Client: The target is a PB1 domain-containing protein from the grass tribe Paniceae, possibly one domain of a longer chain: MDPNSTFLVKVKLFGNPTRKELKPVEFDKVIDCDLINFMDFIQSIVDQYPPGYLEVAHIQYYDEELKTFPEVECDKDLMSMFAKHGQTKVVLMFIQYCHHLNHMSVSVSGTIMFKTSLEA
The starting binder is a minibinder of 63 residues: NPMSPEEIRDENLILRLAALAEIMSWEELEEIFLKNMKGPGLREKLRRLRRFVEERRREAARQ

Co-folded model of the target and the binder:
Amino acid sequence: MDPNSTFLVKVKLFGNPTRKELKPVEFDKVIDCDLINFMDFIQSIVDQYPPGYLEVAHIQYYDEELKTFPEVECDKDLMSMFAKHGQTKVVLMFIQYCHHLNHMSVSVSGTIMFKTSLEA
Amino acid sequence: NPMSPEEIRDENLILRLAALAEIMSWEELEEIFLKNMKGPGLREKLRRLRRFVEERRREAARQ
């Protein structure tokens, strides 16, 4: 991996808040920003930690400089996130699964990514 | 749940900040909260954050 384009993404993944679970699932992803796009990044997480029925992902990272949580909804946002962390190469990311009826800021890309089957 | 969009936004921010309790002081968490939380009832929401931070730290101490 090229160290100049490789980032450690520390993910805190929260399930639907109605499930009364306060503790996120925590895991790390080592990402080469020159080889990844947003849809593939999210799909890799969903494959391992699938959302519930009709749940969508809301993705944010911590911006230590501004003390805010910018959203990641597309390739441009993902690349901006990596550019912001060019010195540290470490990103704190927060992913929240939420039912699409309860999540008013759901992006179209997020909705497409997280349709789940009712096969059970 | 019957949460409004604003309540969902507020709860998600509180949960994110509580998840940082193990690497940030209360003073740092309070600063970030005040920077990002909008709308009425800030005192009640800050109290809710403090409760989640204390619970998160209690759970971490059991490990």
């Amino acid at each position: 991996m090229d160290p100049n384009s490789t980032f450690l993404v520390k993910v805190k993944l929260f399930g639907n808040p109605t499930r009364k679970e306060l503790k996120p699932v925590e895991f790390d992803k080592v990402i080469d920003c020159d080889l990844i796009n947003f849809m593939d990044f999210i799909q890799s997480i969903v494959d391992q930690y699938p959302p519930g029925y009709l749940e969508v992902a809301h993705i944010q990272y911590y911006d230590e400089e501004l003390k805010t949580f910018p959203e990641v909804e597309c390739d441009k946002d993902l690349m901006s996130m990596f550019a912001k962390h060019g010195q540290t190469k470490v990103v704190l990311m927060f992913i929240q699964y939420c039912h699409h009826l309860n999540h008013m800021s759901v992006s179209v890309s997020g909705t497409i990514m997280f349709k789940t089957s009712l096969e059970a | 749940n019957p949460m409004s969009p604003e309540e969902i936004r507020d709860e998600n921010l509180i949960l994110r900040l509580a998840a940082l309790a193990e690497i940030m002081s209360w003073e740092e968490l309070e600063e970030i909260f005040l920077k990002n939380m909008k709308g009425p009832g800030l005192r009640e929401k800050l109290r809710r954050l403090r409760r989640f931070v204390e619970e998160r730290r209690r759970e971490a101490a059991r490990q």
What does the site look like?

Consultant: It is a patch of target strands and loops that is both greasy and charged. F14, F69, L92, F94 and Y62 offer hydrophobic and aromatic surface, while K12, K20, K23 and K67 bring positive charge and E26 a negative one. In the starting model, helix 1 of the binder supplies most of the contacts, helix 2 covers the area around K67 and F69, and helix 3 reaches K12 and E26 through R56. No design discussed here has been made or assayed; the structures are models, and every effect on binding is a prediction. "The reference" means the best predicted binder so far, which at this point is the starting design.

Client: Take E31K first. What does E31 do in helix 2?

Consultant: E31 lies against the target's K67, an acid beside a base. With lysine there, the mutant is a far poorer predicted binder, and the reference stays. The model no longer settles on a trustworthy arrangement, so no new contacts can be read. The likely reason is charge: K31 would set a second positive group near K67.

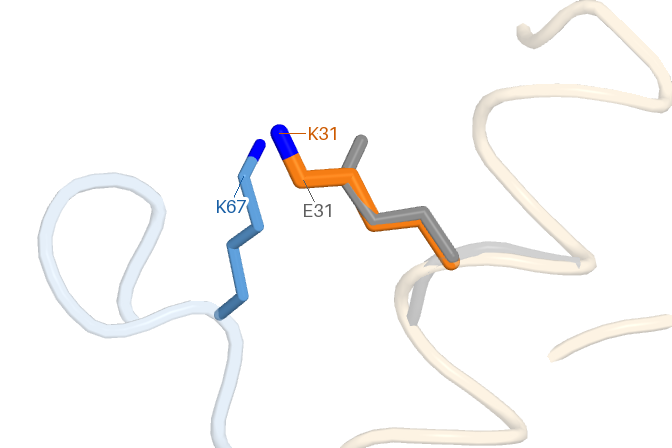
E31K laid onto the earlier design's pose, with the old side chain in gray, the new one in orange and the target's K67 in blue. Only one of the repeated predictions is pictured each time, with dashes for its possible hydrogen bonds; the description keeps to bonds found in a majority of the models.

Client: Next is N36G, also in helix 2. What is lost with that side chain?

Consultant: The side chain of N36 hydrogen-bonds to the backbone of the target's K67 and rests on F69. Removing it is predicted to destabilize the complex severely, so the reference is unchanged. The mutant's pose is too uncertain to interpret. Glycine has no side chain to make either contact, which probably accounts for much of the drop.

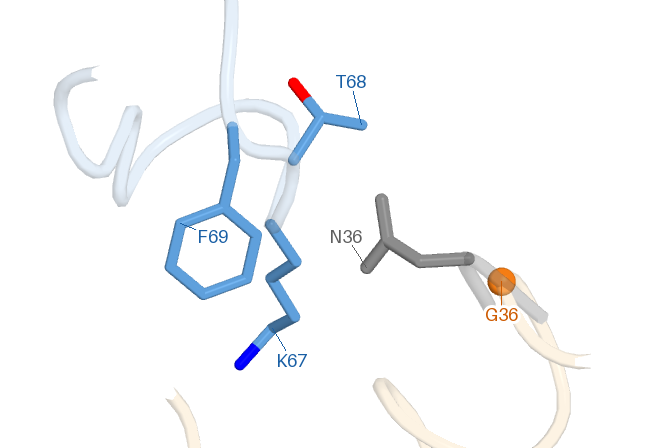
N36G beside K67 and F69 of the target.

Client: What about R16L? It sits mid-way along helix 1.

Consultant: R16 does two jobs in the reference: it hydrogen-bonds to the target's Q60 and lies across F69 and F94. As leucine, it leaves a much weaker modelled interaction, and the mutation is not kept. No reliable binding arrangement emerges. Leucine cannot hydrogen-bond to Q60, but whether that alone explains so large a loss is not something the contacts show.

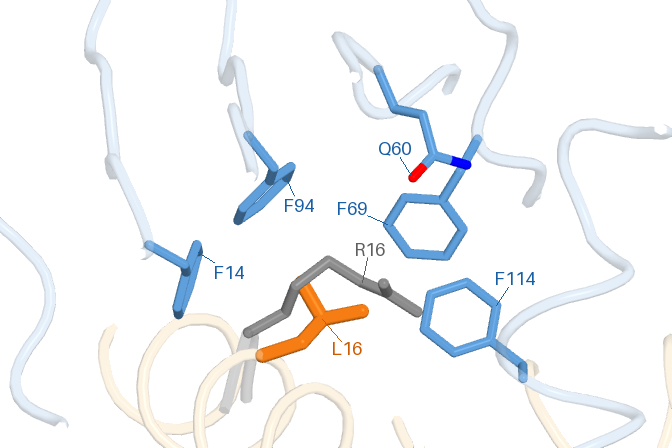
R16L near Q60, F69 and F94 of the target.

Client: Back to position 36, this time with a polar replacement: N36H. The old contacts are the same, the hydrogen bond to the backbone of K67 and the packing against F69. Does histidine preserve them?

Consultant: Predicted affinity decreases sharply, and asparagine remains in the reference. The model gives no dependable pose in which to look for the old contacts. Histidine is polar too, but its ring is bulkier, so being polar is probably not enough here; size seems to matter as well.

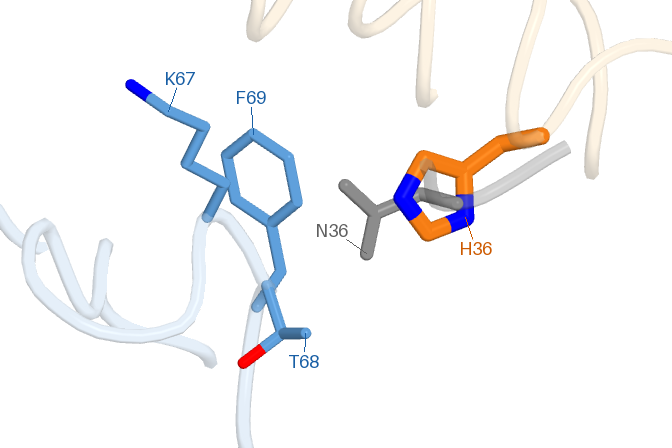
N36H beside K67 and F69 of the target.

Client: Then L15Y, in helix 1. L15 touches the target's F14. Could an aromatic residue do the same?

Consultant: It does touch F14, yet the mutant is a poorer predicted binder than the reference, which stands. Y15 is larger than leucine and carries a polar hydroxyl, so it may fit this spot less comfortably. That is only a guess, since the listed contact itself survives.

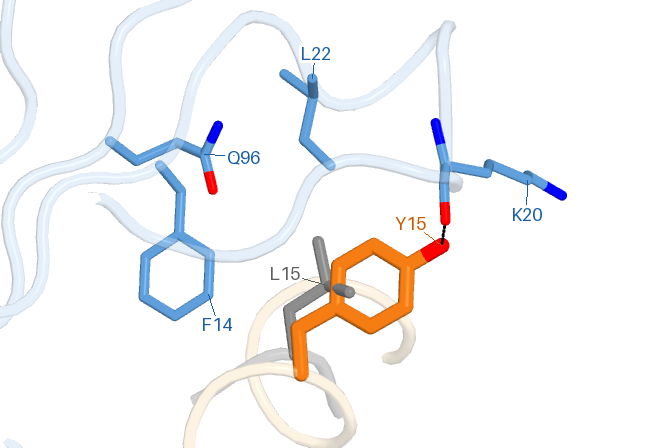
L15Y next to F14 of the target.

Client: Now helix 3, with F52I. What is F52 doing?

Consultant: Very little at the interface: it only grazes the target's L22. Even so, the mutant is a better predicted binder, and F52I is carried forward into the new reference. I52 has no lasting contact with the target. Instead the whole pose shifts: L20 of the binder now rests on F69, while R56 gives up its salt bridge with E26. The smaller side chain may permit that shift, though the contacts do not prove it.

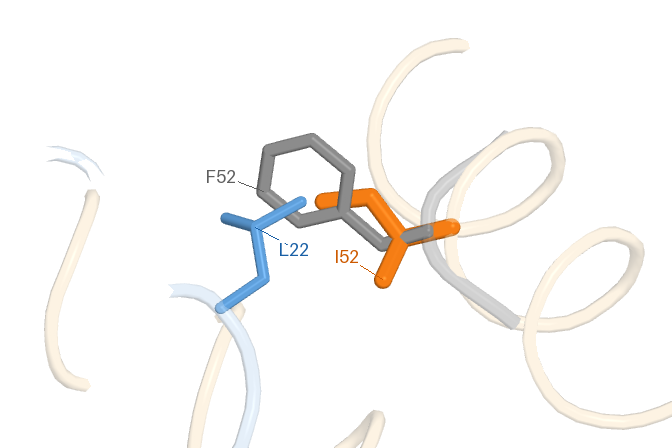
F52I near L22 of the target.

Client: M37V is in the loop after helix 2. Does M37 meet the target?

Consultant: No, M37 has no steady contact with it. The mutation is nevertheless predicted to destabilize the complex strongly, and the reference keeps its methionine. The mutant's placement on the target cannot be trusted. The contacts offer no explanation; an effect on the binder's own structure is possible, but nothing here shows it.

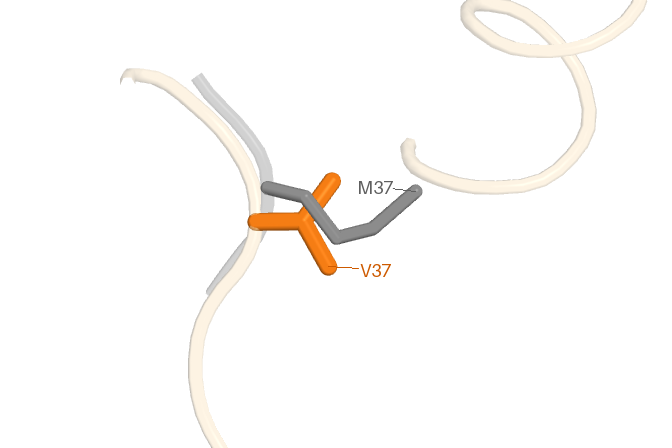
M37V laid onto the earlier design's pose, where no target residue is close enough to be drawn.

Client: The next mutant has two mutations, I8A in helix 1 and R48N in helix 3. What did the old residues touch?

Consultant: I8 makes only slight contact with the target's P17, and R48 makes none that lasts. Predicted affinity stays about level, so neither mutation is adopted. A8 and N48 both lack steady target contacts. The pose shifts a little, and N12 of the binder trades its packing against Q96 for a hydrogen bond to it. Little contact was at stake, which fits the flat result.

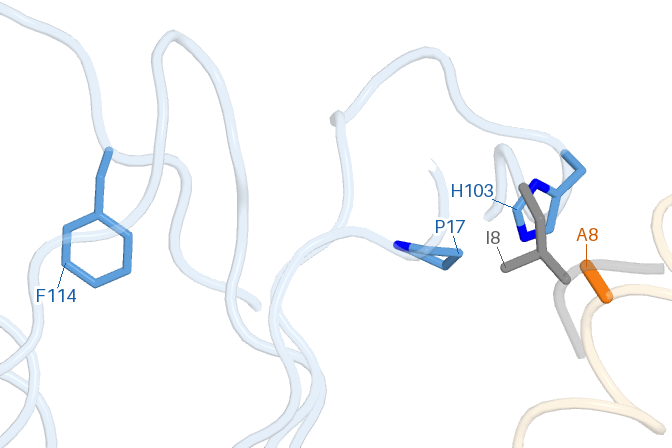
I8A near P17 of the target.

Client: Another pair: L15I in helix 1 with R56H in helix 3. In the present reference, what do those positions hold?

Consultant: L15 nestles against the target's F14 and L22, and the side chain of R56 hydrogen-bonds to the backbone of L22. Together the mutations make a far poorer predicted binder, and both are dropped. The model finds no convincing pose. Isoleucine is as greasy as leucine but branches differently, and histidine is shorter than arginine; either change could hurt, and this pair cannot say which does.

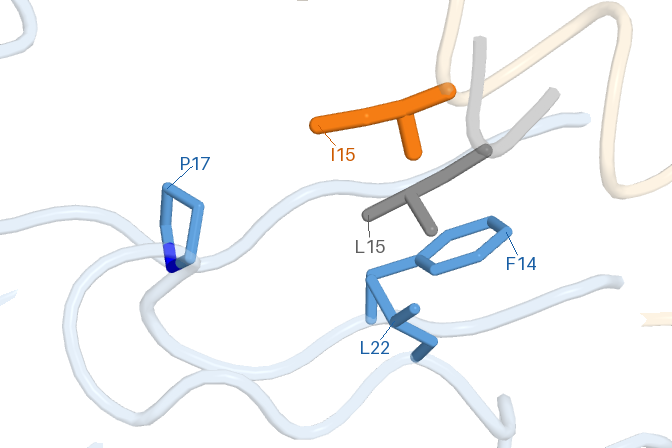
L15I near F14, P17 and L22 of the target.

Client: L20I looks gentle. What surrounds L20 in helix 1?

Consultant: Three aromatic residues of the target: Y62, F69 and F94. The modelled interaction gets weaker with isoleucine, so leucine stays in the reference. I20 keeps its contact with F94 but loses those with Y62 and F69. The two side chains are equal in size and greasiness, so the difference in shape is the likely cause.

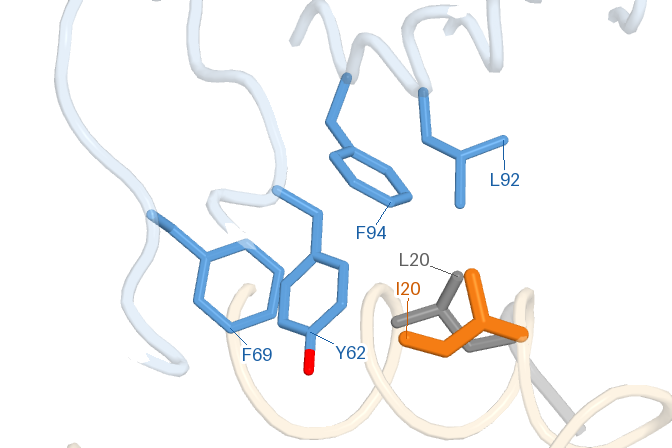
L20I among Y62, F69 and F94 of the target.

Client: If aromatics line that spot, does L20F suit it better? It would replace the same contacts with Y62, F69 and F94.

Consultant: The predictions say no, and by a wide margin: this is a far poorer predicted binder, and the reference is untouched. The pose becomes unreliable, so any stacking between rings cannot be assessed. Phenylalanine is bulkier than leucine, and the space between those aromatics may not accommodate it.

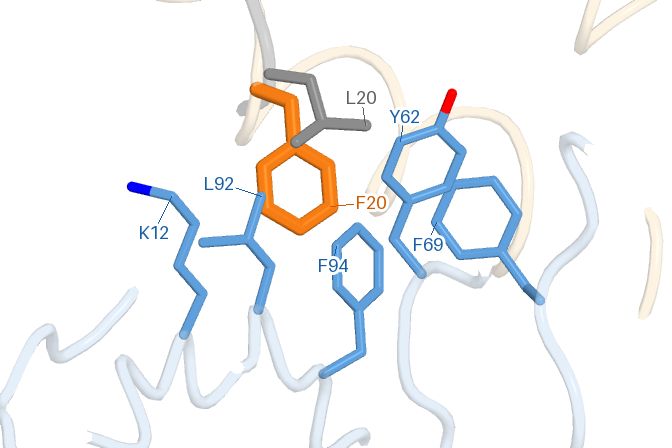
L20F among Y62, F69 and F94 of the target.

Client: Two helix 1 mutations come next, E6K and A19I. Where do they stand?

Consultant: E6 has no steady contact with the target, while A19 sits against K12. The pair is predicted to destabilize the complex, and neither mutation is kept. That is despite added contact: I19 reaches K12, F14, P24 and F94, and N12 gains a hydrogen bond to Q96. K6 still touches nothing steadily. The extra bulk at 19 may carry a cost that the contacts do not reveal, but E6K could also contribute.

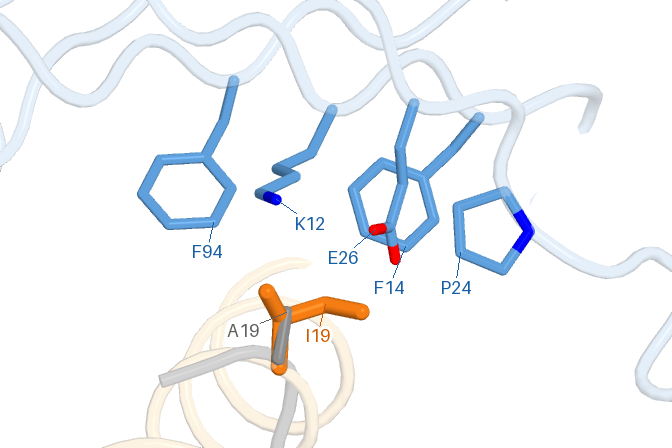
A19I near K12, F14, P24 and F94 of the target.

Client: Position 20 again, now with a polar residue: L20N. It gives up a leucine that touches Y62, F69 and F94. How does that fare?

Consultant: Predicted affinity falls steeply, and leucine remains. The modelled complex has no pose worth reading. Asparagine's polar side chain is a poor match for three aromatic neighbors, which is the plainest explanation.

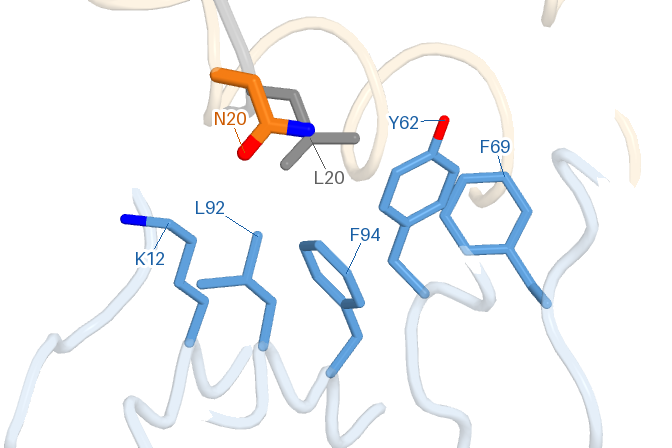
L20N laid onto the earlier design's pose, among Y62, F69 and F94 of the target.

Client: And L20G together with R56I? That changes the same leucine, plus the arginine whose side chain hydrogen-bonds to the backbone of L22.

Consultant: The modelled interaction becomes much weaker, and the reference holds. Again the binder finds no dependable seat on the target. Glycine cannot fill the space among the aromatics, and isoleucine cannot make arginine's hydrogen bond. Both losses are plausible causes, but they are not separated here.

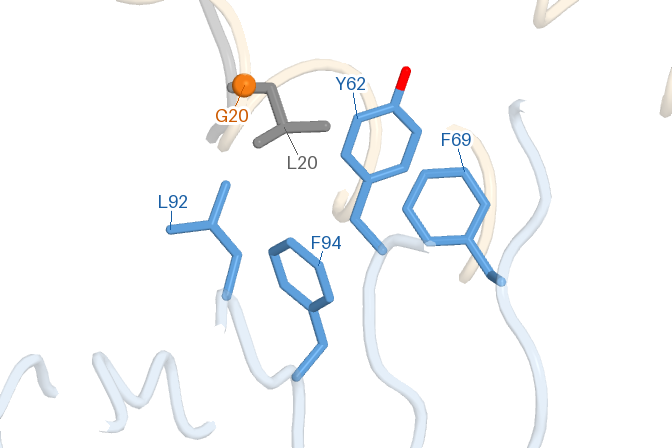
L20G near Y62, F69 and F94 of the target.

Client: R9H is in helix 1. Does R9 take part in the interface?

Consultant: Not steadily, in the reference. The histidine mutant is a poorer predicted binder, so R9 stays. H9 does pick up a contact with the target's M104, but this brings no predicted benefit. The contacts do not explain the decline.

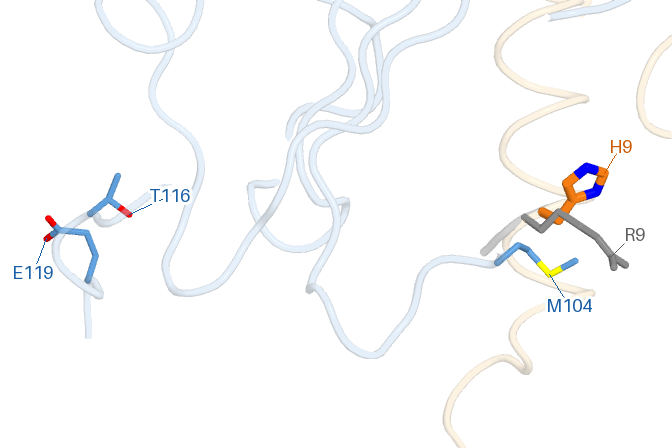
R9H near M104 of the target.

Client: Here is another pair in helix 1: R16I and I23E. R16 hydrogen-bonds to Q60 and covers F69 and F94. What about I23?

Consultant: I23 makes only marginal contact with the target's L92. The double mutant is a better predicted binder, and both mutations pass into the new reference. I16 still covers F69 and F94 without the hydrogen bond. E23 forms a salt bridge with K12, though it also sits near the like-charged E26. The pose shifts: A19 gains F14 and P24, while L20 and N36 lose F69. Opposite charges at E23 and K12 probably help, but the gain belongs to the pair.

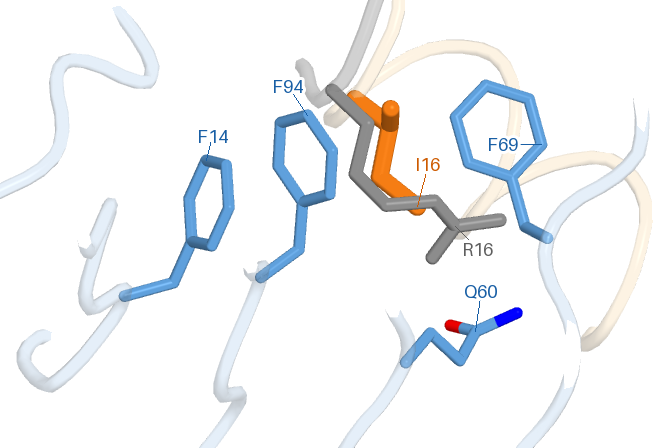
R16I near Q60, F69 and F94 of the target.

Client: M24K is in the loop after helix 1. M24 rests on the target's Y62. Does a charge there matter?

Consultant: Hardly: the two are predicted to bind about equally well, and the reference keeps methionine. K24 also rests on Y62, probably because lysine's long chain can cover the ring much as methionine does. Elsewhere, E28 of the binder comes near the target's E64, a pairing of like charges.

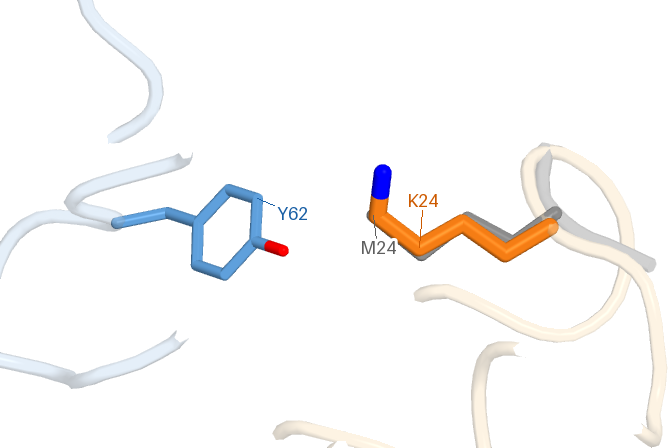
M24K beside Y62 of the target.

Client: A19S returns to helix 1. A19 now touches F14 and P24. What does one small polar group change?

Consultant: The mutant is a better predicted binder, and A19S joins the reference. S19 keeps F14 and P24, adds contact with K12, and its backbone hydrogen-bonds to K12. I8 also regains N102. Serine is nearly as small as alanine, which probably lets the helix stay close; the new hydrogen bond is not made by the serine side chain.

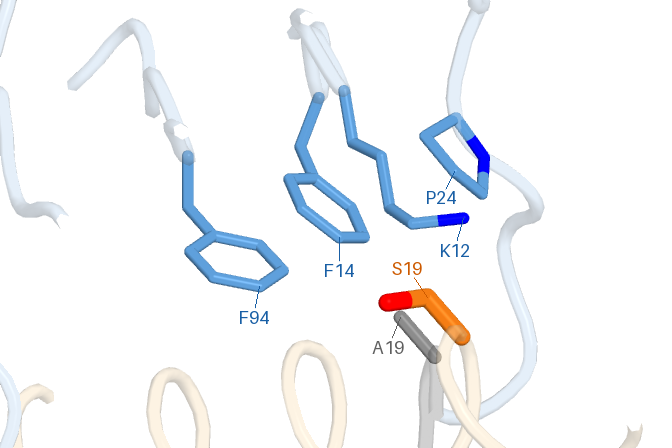
A19S near K12, F14 and P24 of the target.

Client: Which design stands at the end, and how does it compare with the start?

Consultant: The best is the reference carrying F52I, R16I, I23E and A19S. It is a far better predicted binder than the starting design, and its modelled interface is confident: NPMSPEEIRDENLILILASLAEEMSWEELEEIFLKNMKGPGLREKLRRLRRIVEERRREAARQ

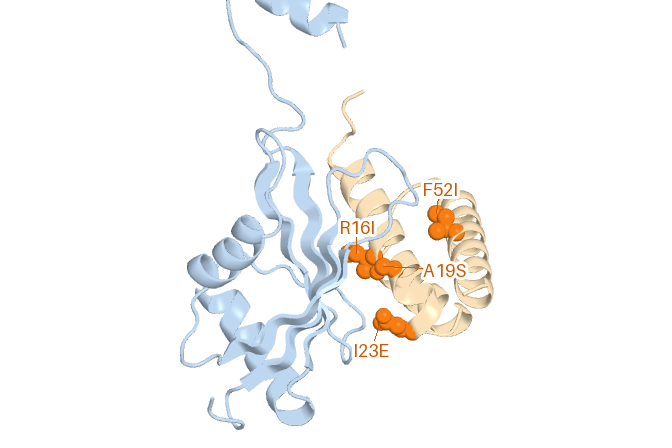
The whole final complex, with the target in pale blue, the binder in pale orange, and the mutated side chains at 16, 19, 23 and 52 as orange spheres.

Client: So what does this target want from a binder?

Consultant: The predictions favor a greasy helix 1 set against the target's aromatics. Position 20 is the clearest case: leucine is preferred, with isoleucine weaker and phenylalanine and asparagine far weaker. Position 15, facing F14, also favors leucine over tyrosine; isoleucine was seen only alongside R56H. Position 16 can be isoleucine over F69 and F94, but that gain came with I23E, and leucine fared badly there in the starting design.

Near K12, the predictions favor a small residue at 19, serine over alanine, with a caution about isoleucine because E6K came with it. An acid at 23 can pair with K12, though its separate contribution is unknown. Around K67, keep asparagine at 36, where both glycine and histidine fail in the models, and avoid a positive charge at 31. Position 24 accepts methionine or lysine against Y62.

Contact alone is a poor guide. R9H gains a contact and is predicted to bind less well, while M37V and F52I shift the prediction strongly or usefully from places with little or no target contact. What to avoid, then, is bulk or polarity among the aromatics at 20, positive charge beside K67, and the assumption that a residue away from the interface is free to change.